# Shaping a minibinder against a bacterial PilZ domain

A glycine in one of the target's loops offers a partner nothing but backbone, with hydrophobic and charged side chains lying close by. The target is a bacterial PilZ domain-containing protein, and the binder is a helical miniprotein of 63 residues. Nothing here has been assayed: all structures and effects on binding are a model's predictions.

Target sequence: MDMSGEGERREFFRIQDRIPLEFRGISREEFLKLQDAIRYNSTQVVDRLHELYFLEPDGEPGDETDELHTCMRMINKKLDTIIEILRKSAVSENYTTVTTEVNISGAGVQFRCDVPLTEGNFVELKLVVPLFPYPKITCLCQAVRVENDHGETGPQRVALKFMVIHEKDRDILINYIFVKERQYLRQKKETTS

Starting binder: MSVLEELKELFSEEDYEEFLEAWENATSNEFFSAAEELMERNGLPYDDRLLDRAYFAYRRHRR

That glycine is the target's Gly106. The binder meets the site mainly through its third and fourth helices and the loop between them. Each variant is compared with the working design, meaning the best so far, which at first is the starting binder. Replacements always refer to binder residues.

Variant 1. Predicted affinity after Phe32→Tyr, Arg49→Glu and Asp52→Asn stands far below that of the working design. Originally, Phe32 rests against the target's Gly106, Ala107 and Arg170, Arg49 forms a salt bridge with its Glu181, and Asp52 hydrogen-bonds to the Gly106 backbone. The variant has no reliable placement on the target. An added hydroxyl, a reversed charge or a weaker hydrogen-bond acceptor could each be responsible.

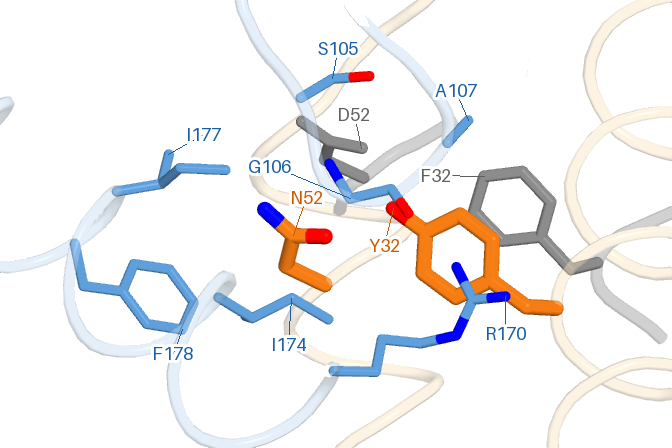
Asp52→Asn and Phe32→Tyr near the target's Gly106, Ala107, Arg170 and Ile174, with old side chains gray, new ones orange and target residues blue. Here and below, any dashes link polar atoms that lie close in one sampled model; only those that persist from model to model count as bonds in the text.

Variant 2. For Phe32→Leu with Asp47→Arg, the computed call is much worse, and the model cannot settle on a complex. Leucine is hydrophobic but lacks the flat face that phenylalanine lays over the target's glycine loop. Asp47 only grazes the target, though an arginine there might be repelled by the target's nearby Arg14.

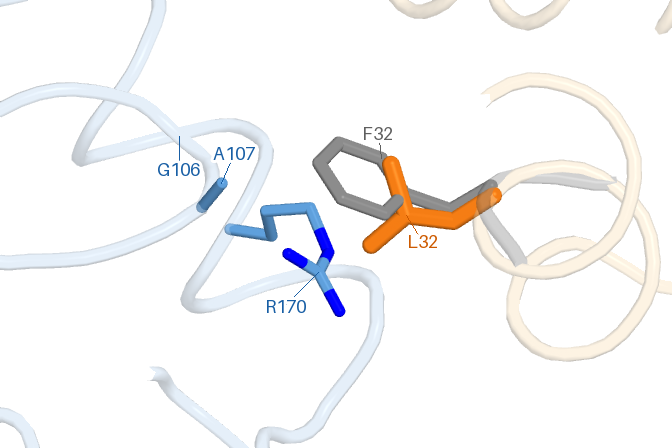
Phe32→Leu, overlaid on the working design's pose, beside the target's Gly106, Ala107 and Arg170.

Variant 3. Applied to the working design, Glu36→Asp with Asp48→Thr is predicted to disfavor binding. Both original acids form salt bridges with the target's Arg10. The shorter Asp36 keeps only its bridge to the target's Lys161, while Thr48 loses both the Arg10 bridge and a hydrogen bond to the target's Ser105. A new hydrogen bond from binder Tyr55 to target Asp171 apparently does not compensate.

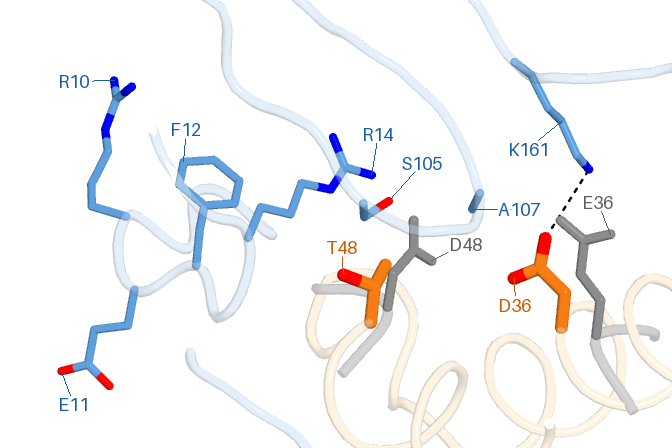
Asp48→Thr and Glu36→Asp with the target's Arg10, Ser105 and Lys161.

Variant 4. With Glu21→Asp, Arg41→Lys and Asp48→Glu, affinity will probably decrease, according to the model. The first two positions make no lasting contact with the target. Glu48 still hydrogen-bonds to the target's Ser105, but the bridge to Arg10 disappears and the binder shifts. Keeping a charge does not guarantee keeping its partner when the side chain grows longer.

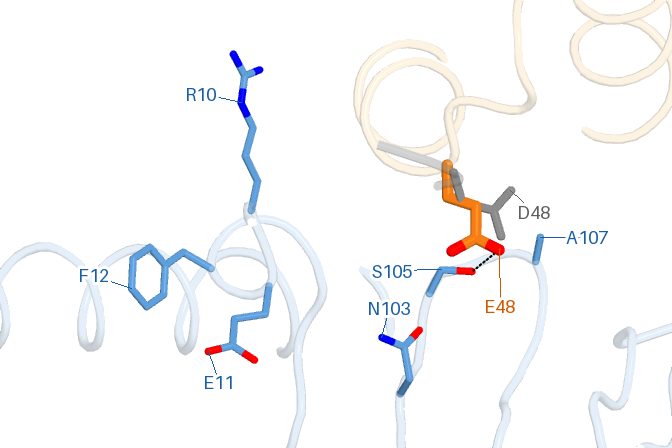
Asp48→Glu with the target's Arg10, Phe12 and Ser105.

Variant 5. The Asp52→Leu, Arg59→Asn variant is expected to leave the binder far less able to bind, and it finds no dependable pose. Leucine's side chain cannot make the hydrogen bond to the target's Gly106. Asparagine, short and neutral, cannot replace the salt bridges from Arg59 to the target's Glu167 and Asp171. Either loss might be enough.

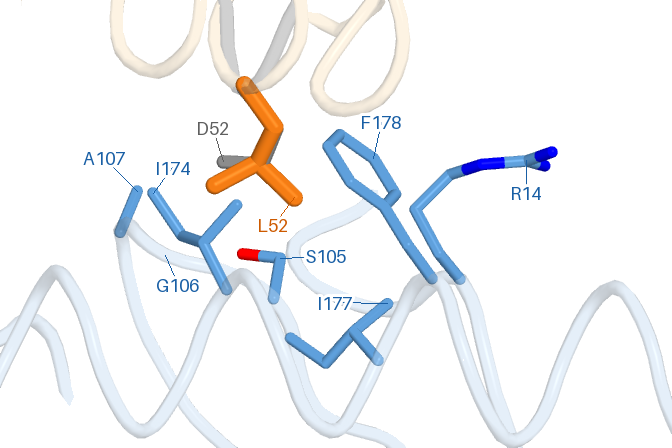
Asp52→Leu, overlaid on the working design's pose, near the target's Gly106, Ile174 and Phe178.

Variant 6. Modeled here are Phe32→Lys, Tyr46→Gln and Asp47→Gln, and they appear to impair binding severely. No convincing complex emerges. Tyr46 originally lies along the target's Glu8, Arg9 and Arg10, so two aromatic contacts are given up at once. Lys32 would also bring a positive charge toward the target's Arg170.

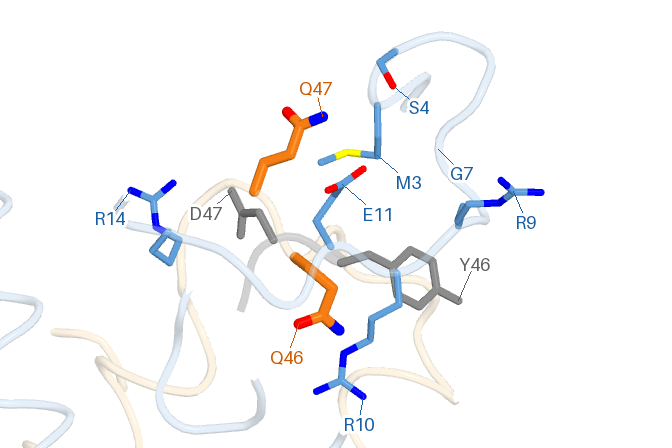
Tyr46→Gln and Asp47→Gln, overlaid on the working design's pose, near the target's Arg9, Arg10, Glu11 and Arg14.

Variant 7. After Glu21→Asp, Asn29→Asp and Leu51→Val, computed affinity stands below that of the working design. Asn29 only skims the target, whereas Asp29 bridges to its Arg39 and Arg170. However, Val51 loses leucine's light touch on the target's Ala107 and Arg10. Among other rearrangements, binder Asp52 leaves target Ile174, and binder Ser28 switches its hydrogen bond from target Glu167 to Arg170. New salt bridges need not make a better design overall.

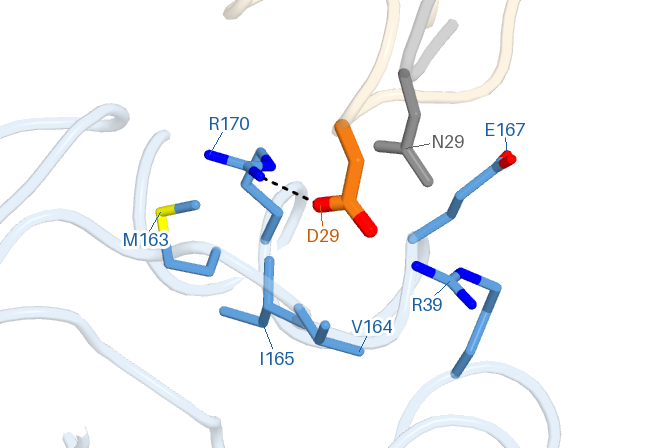
Asn29→Asp with the target's Arg39, Ile165 and Arg170.

Variant 8. For Phe32→Lys with Arg49→Tyr, the predicted call is much worse, with no trustworthy pose. Tyrosine would relieve the like-charge approach of Arg49 to the target's Arg14, but it forfeits the bridge to Glu181. Every variant that replaces Phe32 has so far lost its pose, which suggests that the ring matters, although it never changes alone.

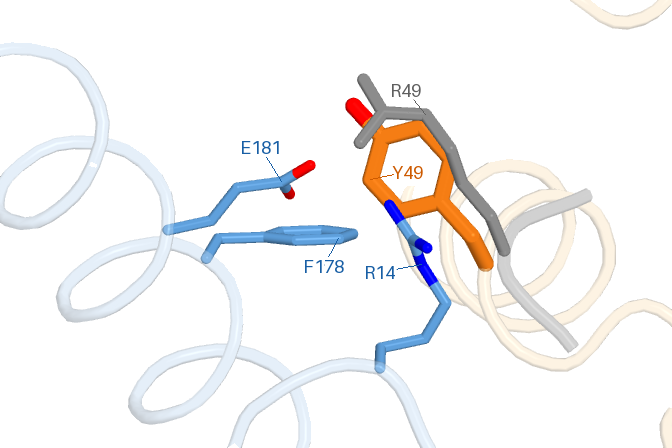
Arg49→Tyr, overlaid on the working design's pose, near the target's Arg14, Phe178 and Glu181.

Variant 9. Applied together, Asn29→Asp, Pro45→Glu and Asp48→Ala favor binding in the model, and this variant becomes the working design. Asp29 bridges to the target's Arg39, while position 45 makes no steady contact before or after. Ala48 trades aspartate's polar contacts for packing against the target's Glu11 and Phe12. Losing that Arg10 bridge therefore cannot be the whole explanation for variants 3 and 4. A small side chain may fit where threonine and glutamate sit awkwardly, but the credit belongs to the three replacements jointly.

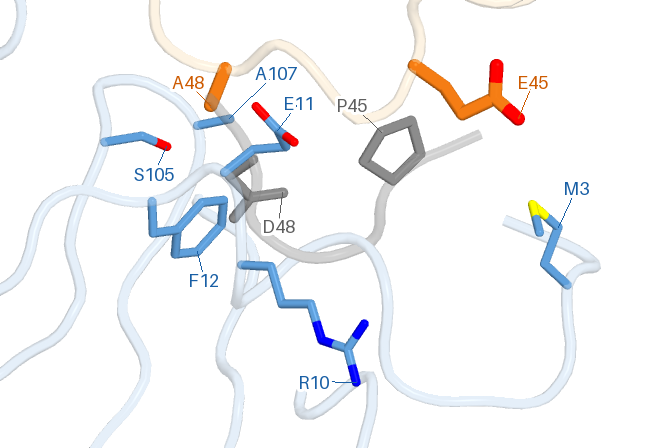
Asp48→Ala and Pro45→Glu near the target's Arg10, Glu11, Phe12 and Ser105.

Variant 10. Given Tyr58→Arg and Arg60→Ala, modeled affinity will probably drop sharply. Ala60 gives up arginine's packing on the target's Phe54 and its bridge to the target's Asp58. Binder Tyr58 has no steady target contact, and its replacement just brushes the target's Glu167. The binder shifts, taking its Asp52 and Phe56 off the target's Ile174, so the damage may be partly indirect.

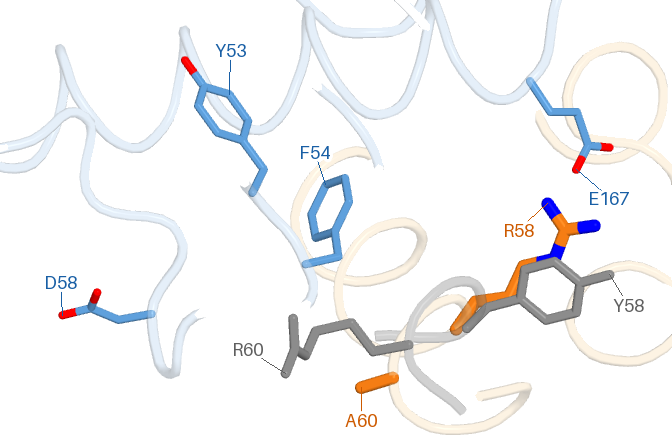
Arg60→Ala and Tyr58→Arg with the target's Phe54, Asp58 and Glu167.

Variant 11. The Glu45→Lys, Asp52→Pro variant is predicted to be much less able to bind, and its placement is uncertain. Position 45 lies clear of the target, which points suspicion at position 52. Proline removes the acceptor for the target's Gly106 backbone and probably distorts the binder's fourth helix as well.

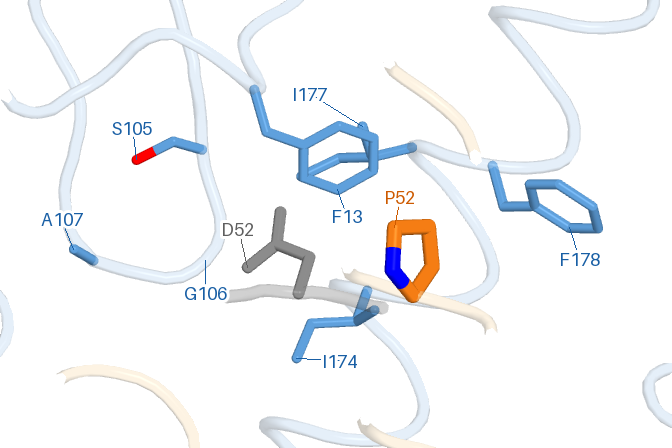
Asp52→Pro near the target's Gly106, Ile174 and Phe178.

Variant 12. Here the model considers Ser33→Gln with Arg60→Ala, which appear to enhance binding, and both are carried forward in the working design. The contacts do not explain the gain: position 33 has no steady partner either way, and Ala60 again lets go of the target's Phe54 and Asp58. Those contacts seem dispensable, leaving Tyr58→Arg as the likelier culprit in variant 10.

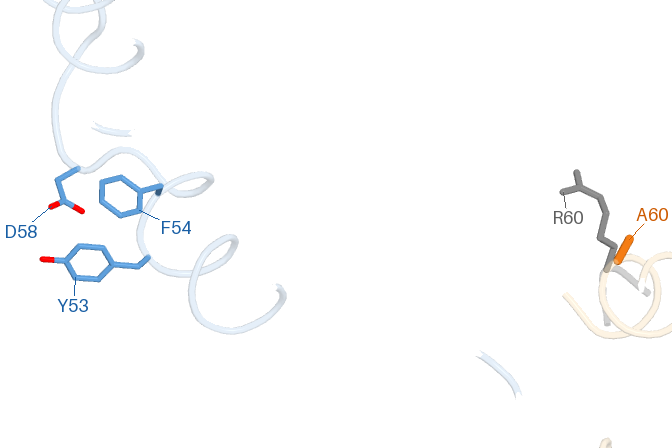
Arg60→Ala beside the target's Tyr53, Phe54 and Asp58.

Variant 13. Expected affinity after Leu51→Val, Arg53→Met and Arg59→Lys falls far below that of the working design, and no clear pose remains. Leu51 grazes the target's Ala107, Arg53 leans on its Phe178, and Arg59 spans its Glu167 and Asp171. Lysine keeps the positive charge, but its single amino group may be less able than arginine's broad guanidinium to hold two acids.

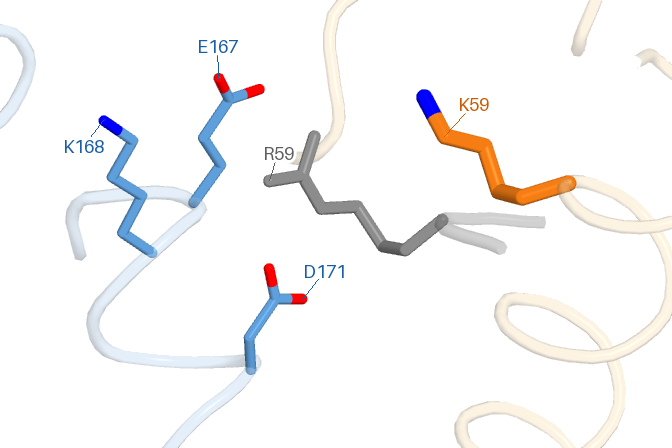
Arg59→Lys, overlaid on the working design's pose, with the target's Glu167, Lys168 and Asp171.

Variant 14. On Tyr58→Arg with His61→Arg, the model's call is much worse. Neither position holds a target contact before or after, yet the binder shifts and its Asp52 leaves the target's Ile174, as in variant 10. The shared replacement suggests that Tyr58 supports the binder's own shape or orientation, though direct contacts cannot show how.

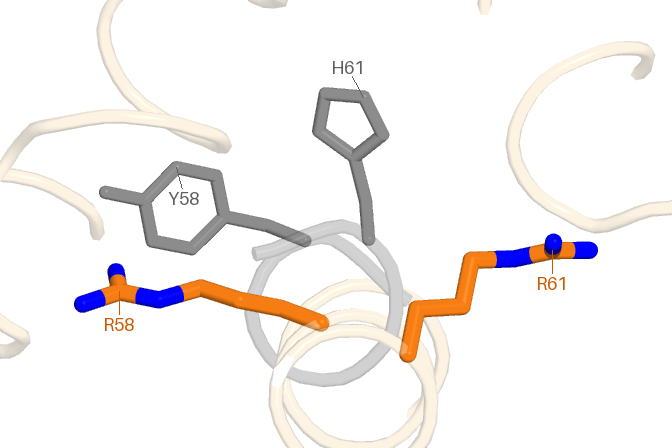
Tyr58→Arg and His61→Arg, with no target residue near enough to draw.

Variant 15. Introduced into the working design, Ser2→Thr, Phe31→Leu and Arg59→Lys are computed to disfavor binding strongly, leaving no credible complex. Of the three original residues, only Arg59 steadily engages the target, which adds to the case against lysine there. Phe31→Leu could also disturb packing within the binder.

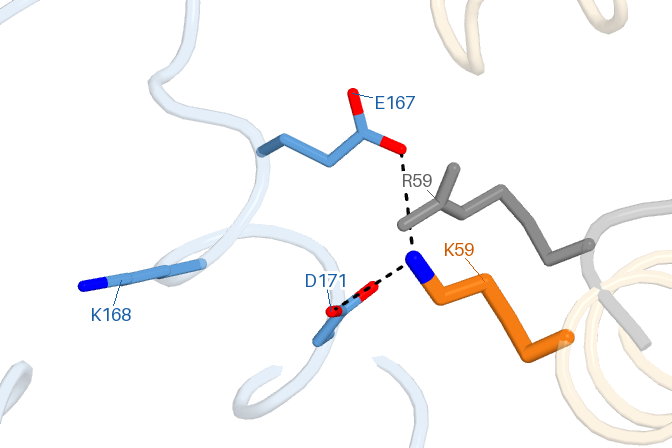
Arg59→Lys near the target's Glu167, Lys168 and Asp171.

Variant 16. With Leu10→Ile, Asp52→Ser and Arg59→Lys, predicted affinity will probably decrease greatly, and the pose is again unresolved. Leu10 lies away from the interface. Serine can hydrogen-bond, but it is neutral and may be too short to reach the target's Gly106. Its effect cannot be separated from that of Lys59.

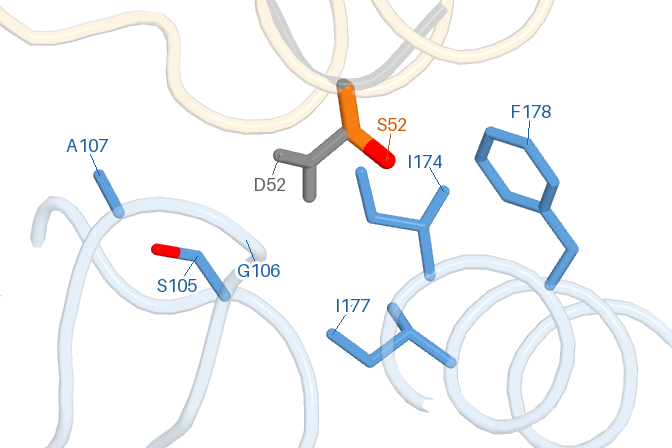
Asp52→Ser, overlaid on the working design's pose, near the target's Gly106, Ile174 and Phe178.

The best design overall is variant 12, which carries Asn29→Asp, Ser33→Gln, Pro45→Glu, Asp48→Ala and Arg60→Ala. It is predicted to bind far better than the starting binder, and its interface is modeled with confidence.

Final binder: MSVLEELKELFSEEDYEEFLEAWENATSDEFFQAAEELMERNGLEYDARLLDRAYFAYRAHRR

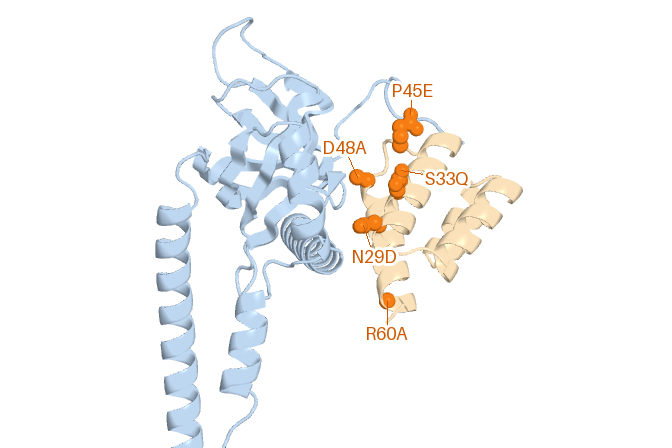
The whole final complex, with the target pale blue, the binder pale orange and side chains that differ from the start as orange spheres.

The predictions favor a binder that keeps three central residues. Phe32 lays an aromatic ring over the target's Gly106, Ala107 and Arg170. Asp52 offers a short acid to the Gly106 backbone, and Arg59 pairs with both Glu167 and Asp171. Every variant altering one of these loses its pose, though always alongside other replacements.

Around them, the favored design covers the target's Ile174 with aromatic Tyr55 and Phe56, its Phe178 with Phe56 and Arg53, and its Phe12 with Tyr46. Charges are complementary at the rim, where binder Asp29, Glu36, Arg49 and Arg63 meet target Arg39, Lys161, Glu181 and Asp171, respectively. Small alanines are accepted at binder positions 48 and 60.

The predictions argue against threonine or glutamate at binder position 48, valine at 51 and arginine at 58. They also discourage even conservative changes to the central three: tyrosine or leucine for Phe32, asparagine for Asp52, and lysine for Arg59.